Nanobody substitutions against a bacterial IclR family regulator

An arginine on a proline-rich loop is the most distinctive residue of this site on a bacterial IclR family transcriptional regulator. Nonpolar residues follow it along the loop, and a helix nearby carries two more arginines. All structures and outcomes described here are model predictions rather than experimental results.

Target sequence: MRSTERDDRVSMIGRVDAVLGALGSRAETLGISEIARRTGIPKASTSRIVAELVEHGYLERTDAGVGLGLRLFELGGRAARPLDLRRLALVHMADLRGATGQTVHLAVLEGTEVVYIEILRSRSTPPLPSRVGGRVPAYATGVGKALLADLPPERLEAHLPERLVPVGPRTVTDRELLVRELAGIRERRISYEREESAPDVGCAAVAIRGEDGEPIAAISVSVHLGSADLAALGIAVATAANAIAREAAKARYRGAGGSARRRRQAR

Starting nanobody (VHH): DVQLVESGGGVVQPGGSLRLSCVASGYTISSSSMGWYRQAPGKEREKVAHIAIFGWTDYADSAKGRFTISRDESKNTVYLQMNSLRPEDTAAYYCRAYIFGSGKDYWGQGTLVTVSS

The two are predicted to dock like this:
Amino acid sequence: MRSTERDDRVSMIGRVDAVLGALGSRAETLGISEIARRTGIPKASTSRIVAELVEHGYLERTDAGVGLGLRLFELGGRAARPLDLRRLALVHMADLRGATGQTVHLAVLEGTEVVYIEILRSRSTPPLPSRVGGRVPAYATGVGKALLADLPPERLEAHLPERLVPVGPRTVTDRELLVRELAGIRERRISYEREESAPDVGCAAVAIRGEDGEPIAAISVSVHLGSADLAALGIAVATAANAIAREAAKARYRGAGGSARRRRQAR
Amino acid sequence: DVQLVESGGGVVQPGGSLRLSCVASGYTISSSSMGWYRQAPGKEREKVAHIAIFGWTDYADSAKGRFTISRDESKNTVYLQMNSLRPEDTAAYYCRAYIFGSGKDYWGQGTLVTVSS
């Protein structure tokens, strides 16, 4: 529903997006008043938008409130770009987890964050807060730093936030230091991370390069810090990254939005 | 519009406890790092506690062992539980949010805590 009043600057699609996004936690339910507060949309308008979204299956009502509906799961299951990437990578991720015994992540760069496309977990790795579809600041993760390091230098700034806020005990928060680290990752290809996104976790990550030489994704292993040789793990991760890159080339896989590269946004 | 509203301040005797709340509107707190800062009269604003996007917490030395930052995503709220309060904890307490997607930083209006007999 598009408002014709003084809210010309906020589209109906923008309001729908805000309502859907207000349900921030997995399996979260909210009342109408809470959704209105989180979105800044008046309660009456929120109620109408929610009712329409429920009618179309994007939301559902329960006794506990309003939650995300099954239609979103159906649509997500048909999203070609993330699913094509996942499909190309999955066997190699499984081989990597089998060979290392450790949790494997696959992620893409989106703005200043990474989005996890697939996670193959292992009991040998401490529980991690990462979730498929979840976001994390790129500068604070092994996969993120691998992706950032592989960007053309002139595009790096668009993917770094103005301020580097701590995410874990060892997050690199000095911009000059981060840029130097990224240059080192570009030279050696392997990104190492120790307690930057979570305590007691170490990570080795490698960017997967597309045909145009720009990163299309990154793959990593995560370990309990000190329990494994990160350098040896980095070599295994690089092998997997190379295999996925070859599969992507064979399949003519292209980044988000085809030639526009939606998940990179920079060319 | 993003707004942070603090509450729970007041006057308390030394050794007492208070729980501060910061209710967020205009965004969902799961996309942010949040923290509590304080400013005593004539002093610079200083960090008290920080809770990162995945739940890692960090505290100023003056707060360790006495204060606990936590959040409840279902209520879009961040808390500061303050125990064993001391006169030097007297200050205005401010909630801060940093939203990673947008890169924007927000402050609340503050809530006053006075520790005196």

Numbering is sequential along each chain, not by an antibody scheme. Each design is compared with the parent sequence, the best one so far, and all substitutions are in the binder.

At the start, the binder's CDR1 backbone hydrogen-bonds to target Arg37 and Arg38. In CDR2, Phe54 rests on target Pro129 and Val136, and Trp56 covers Val167, Gly168, Pro169 and Pro199. In CDR3, Tyr98, Phe100 and Asp105 meet the loop bearing target Arg163.

The first design combines T28Q, S33V and F100A, and comes out far behind in the prediction. Ala100 keeps target Pro137 and gains a backbone bond to Thr112, but loses Val165 and Val167. Val33 packs on Val165, while Gln28 bonds to the target backbone at Gly21 instead of Ala22 and leaves Arg38. The binder's backbone bonds to Arg37 also disappear, so both lost packing and a shifted CDR1 may contribute.

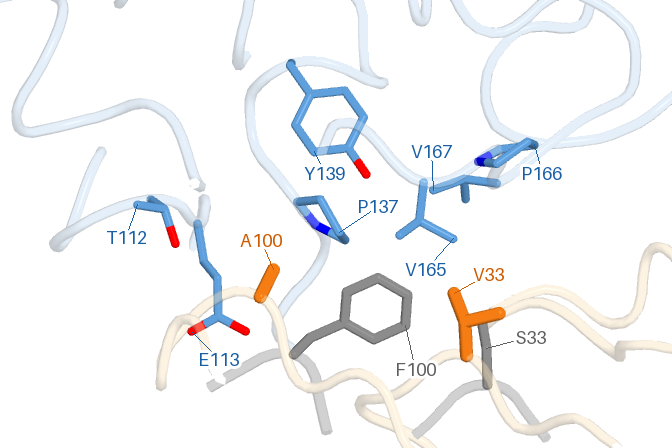
F100A and S33V near target Pro137, Val165 and Val167, with old side chains gray, new ones orange and target residues blue. Here and below, any dashes link polar atoms that lie close in one sampled model; the description keeps to bonds found in a majority of the models.

T28P with D105N is strongly disfavored by the calculation. Proline cannot donate the hydrogen bond that Thr28 makes to the backbone of target Ala22, and neutral Asn105 gives up the salt bridge to Arg163. Either loss could matter.

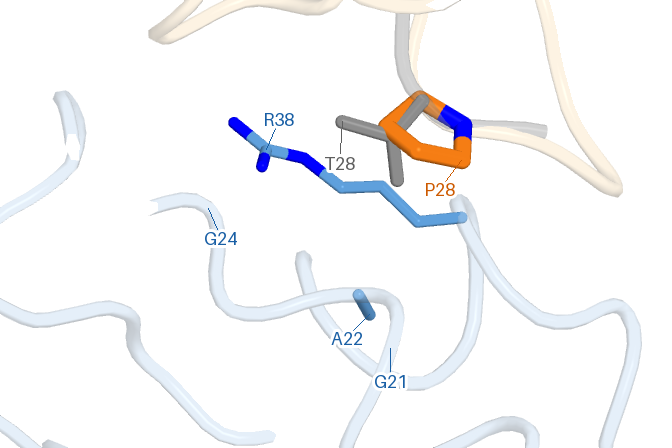
T28P beside target Gly21, Ala22 and Arg38.

Together, S33W, Y98R and D105G are predicted to weaken binding sharply. The model finds no reliable placement, so only the old contacts offer clues. Binder Tyr98 and Asp105 both engage target Arg163 in the parent, and the substitutions put a positive charge beside it while removing a negative one. Trp33 may also crowd the loop.

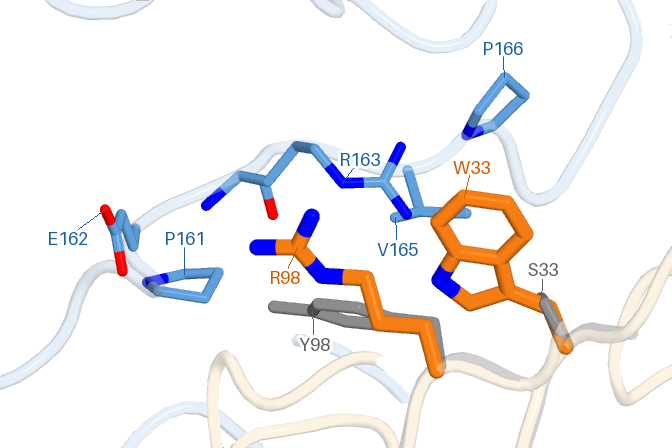
S33W and Y98R overlaid on the parent pose, near target Arg163, Val165 and Pro166.

The set I53L, W56G and Y98E is expected to hurt considerably, and its pose is uncertain. Glycine removes the broad ring that binder Trp56 lays over target Val167 and its neighbors. That is a plausible cause, although the changes at positions 53 and 98 cannot be separated from it.

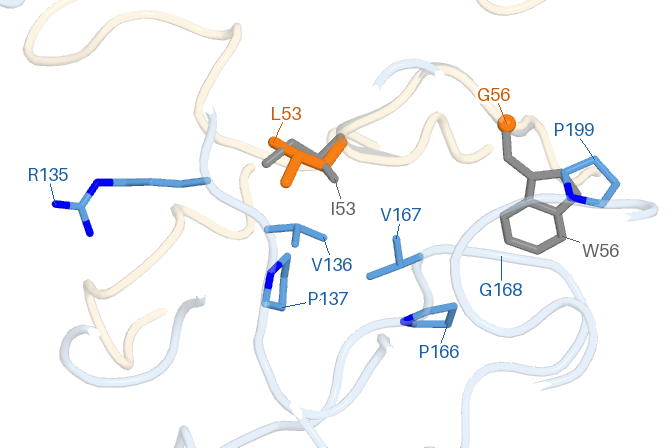
W56G and I53L overlaid on the parent pose, near target Val136, Val167 and Pro199.

With G26D, Y27A and Y98G, the design falls far behind in the prediction and has no dependable pose. The first two alter the CDR1 segment whose backbone pairs with target Arg37 and Arg38. The third removes the side chain packed against Arg163 and Val165, so two parts of the interface may suffer at once.

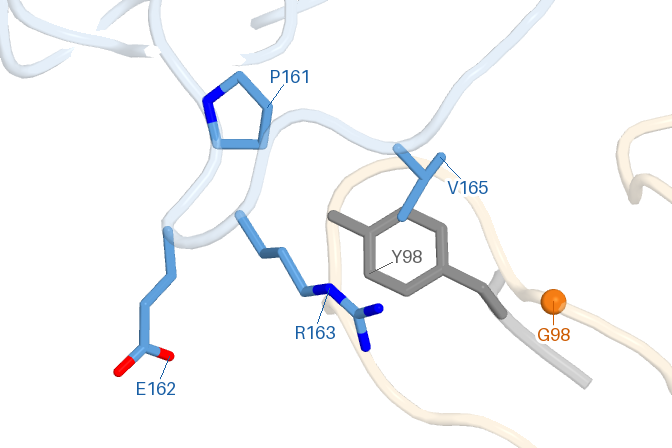
Y98G beside target Arg163 and Val165.

Y27S plus F54N is predicted to destabilize the complex severely, with no credible binding mode. Small, polar asparagine is probably a poor replacement for the ring lying on target Pro129 and Val136. Binder Tyr27 bonds through its backbone, so any cost of serine may be indirect, through loop shape.

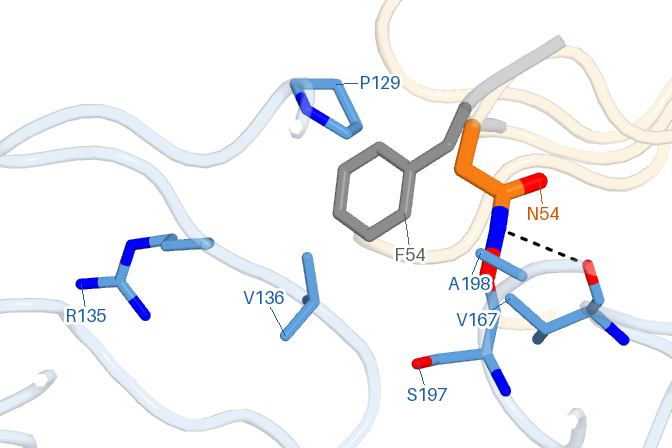
F54N near target Pro129 and Val136.

The pair G26L and F100Y comes out ahead in the prediction and forms the new parent sequence. Tyr100 preserves the packing on target Pro137, Val165 and Val167, adds a hydrogen bond to the backbone of Pro166, and bonds to Thr112 through its own backbone. Leu26 keeps the pairing with Arg37 and Arg38. A hydroxyl on an already well-placed ring is the likelier source of the gain, though neither change appears alone.

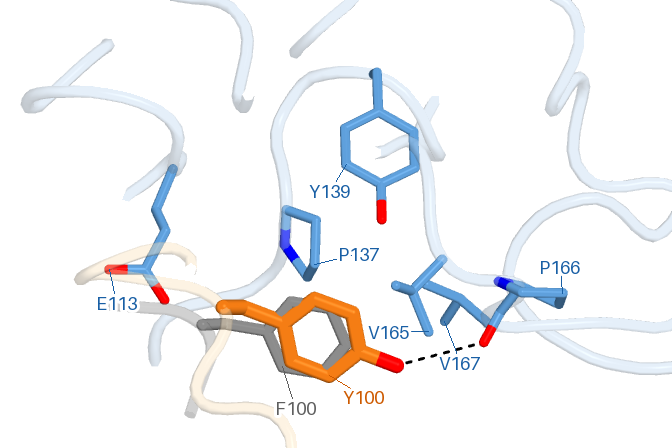
F100Y among target Pro137, Val165, Pro166 and Val167.

For S33L, F54K and W56T, the calculation is heavily unfavorable and settles on no clear pose. Both CDR2 rings are lost, leaving a charged lysine and a short threonine to cover the largely nonpolar target surface around Pro129 and Val167. Leu33 adds bulk where serine only grazes Val165.

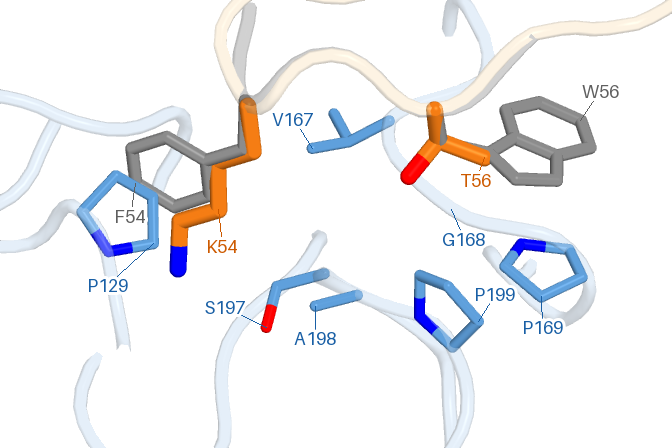
W56T and F54K overlaid on the parent pose, near target Pro129, Val167 and Pro169.

I53N and Y100M together are expected to hurt greatly, and the model cannot place the binder with confidence. Methionine has neither the flat ring nor the hydroxyl with which Tyr100 engages the target loop. Asn53 also brings a polar group close to target Val167, which isoleucine only brushes.

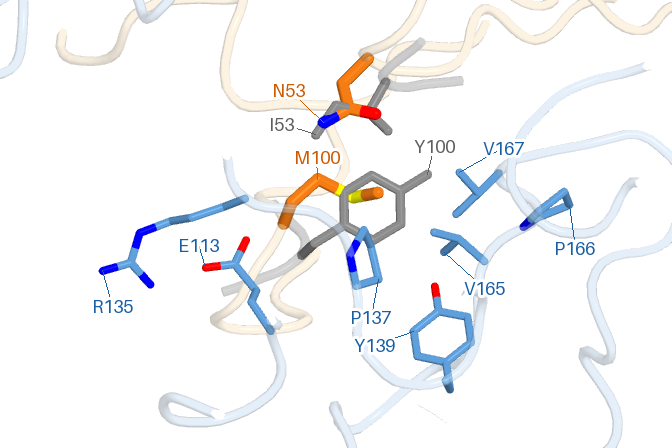
Y100M and I53N near target Pro137, Pro166 and Val167.

Combining F54V with R96E is predicted to weaken binding greatly, leaving the pose unresolved. Glu96 might seem a good way to relieve the like-charge pairing of binder Arg96 with target Arg163. Any such benefit may be outweighed by valine's shorter reach toward Pro129 and Val136, or Arg96 may have a structural role.

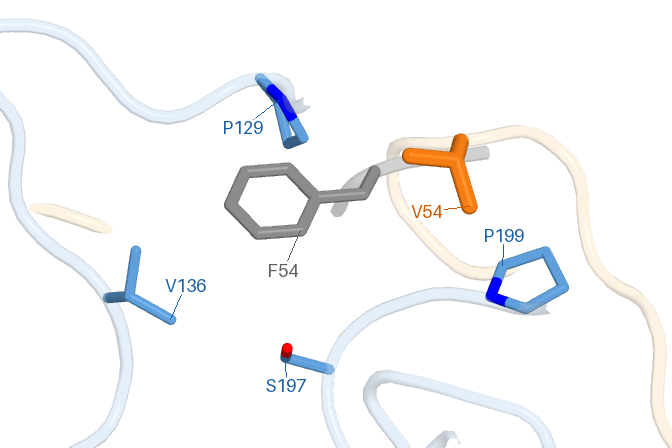
F54V near target Pro129 and Val136.

The triple substitution Y98E, I99M and G101E is favored by the calculation, and all three carry forward. Glu98 replaces a hydrogen bond to the backbone of target Arg163 with a salt bridge, while still packing on Val165. Glu101 makes a backbone bond to Thr112, despite lying near the like-charged Glu113, and Met99 makes little contact. Binder Ser102 and Gly103 gain backbone bonds to Glu162 and Arg163, although His50 loses its bond to Pro166. The earlier setback involving Y98E may therefore reflect its companion substitutions.

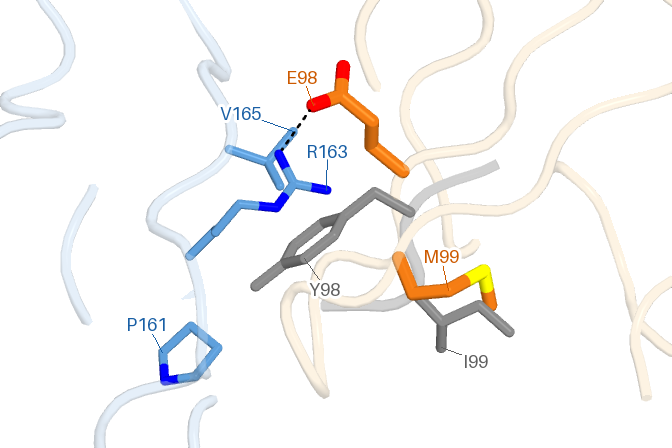
Y98E and I99M beside target Arg163 and Val165.

L26F, Y27F and I53M are predicted to stabilize the complex, and this design becomes the parent sequence. Phe26 and Phe27 retain the backbone bonds to target Arg37 and Arg38, and Phe26 adds packing on Gly40. Position 53 trades a backbone bond to target Arg26 for methionine packing on Val136, Pro137 and Val167. Fuller nonpolar coverage is a reasonable explanation.

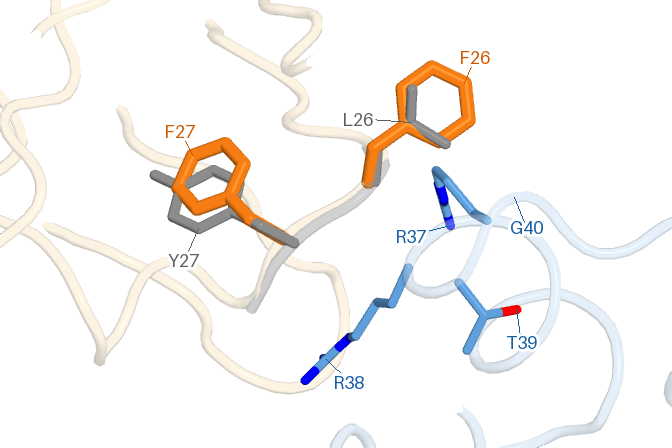
L26F and Y27F beside target Arg37, Arg38 and Gly40.

A design carrying F26W, S33N and S102D lands far behind in the prediction. Trp26 keeps the contacts of phenylalanine, and Asn33 gains a bond to the backbone of target Pro166. However, binder Tyr100 loses Pro166 and Val167 and turns to Glu113, perhaps displaced by Asn33. Asp102 loses the backbone bond to target Glu162, possibly through charge repulsion.

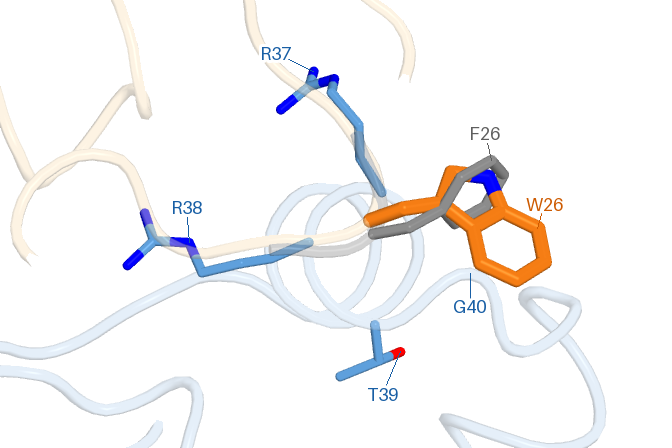
F26W beside target Arg37, Arg38 and Gly40.

F26W, F54L and R96W are strongly disfavored by the calculation, and no trustworthy pose emerges. Leucine is nonpolar but may not match the ring's coverage of target Pro129, Val136 and Val167. Trp96 introduces bulk near Arg163, and the part played by Trp26 is unclear.

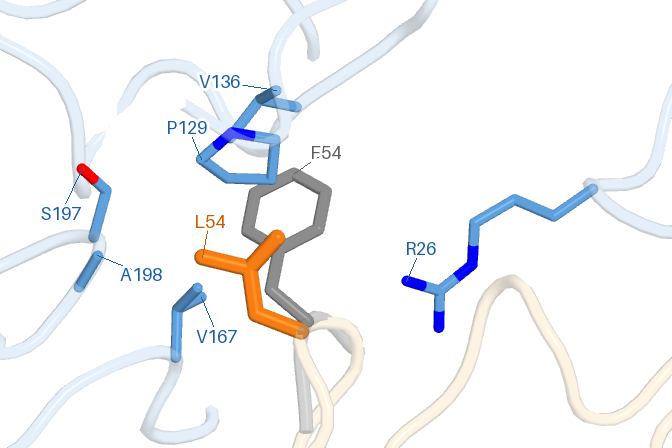
F54L overlaid on the parent pose, near target Pro129, Val136 and Val167.

The best design overall carries G26F, Y27F, I53M, Y98E, I99M, F100Y and G101E. It comes out far ahead of the start in the prediction, with a confidently modelled interface.

Final sequence: DVQLVESGGGVVQPGGSLRLSCVASFFTISSSSMGWYRQAPGKEREKVAHIAMFGWTDYADSAKGRFTISRDESKNTVYLQMNSLRPEDTAAYYCRAEMYESGKDYWGQGTLVTVSS

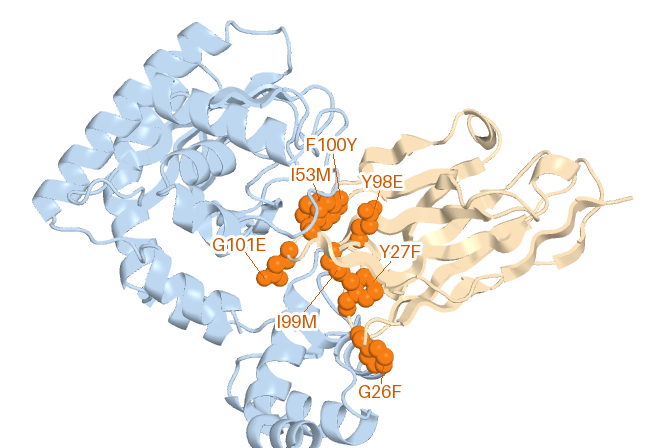
The final complex, with the target pale blue, the binder pale orange and side chains that differ from the start as orange spheres.

Because every design changes several residues, the preferences of single positions remain inferences. Around target Val167, the predictions favor broad nonpolar coverage from binder Met53, Phe54, Trp56 and Tyr100, with the tyrosine also bonding to the Pro166 backbone. At target Arg163, they favor acidic partners at binder positions 98 and 105, supported by backbone bonds from 102 and 103. At the target helix, they favor phenylalanines at binder positions 26 and 27, with backbone pairing to Arg37 and Arg38 intact. They disfavor designs that remove the rings at binder positions 27, 54, 56 or 100, enlarge Ser33, replace Thr28 or Arg96, put tryptophan at 26, or take away the charge of Asp105.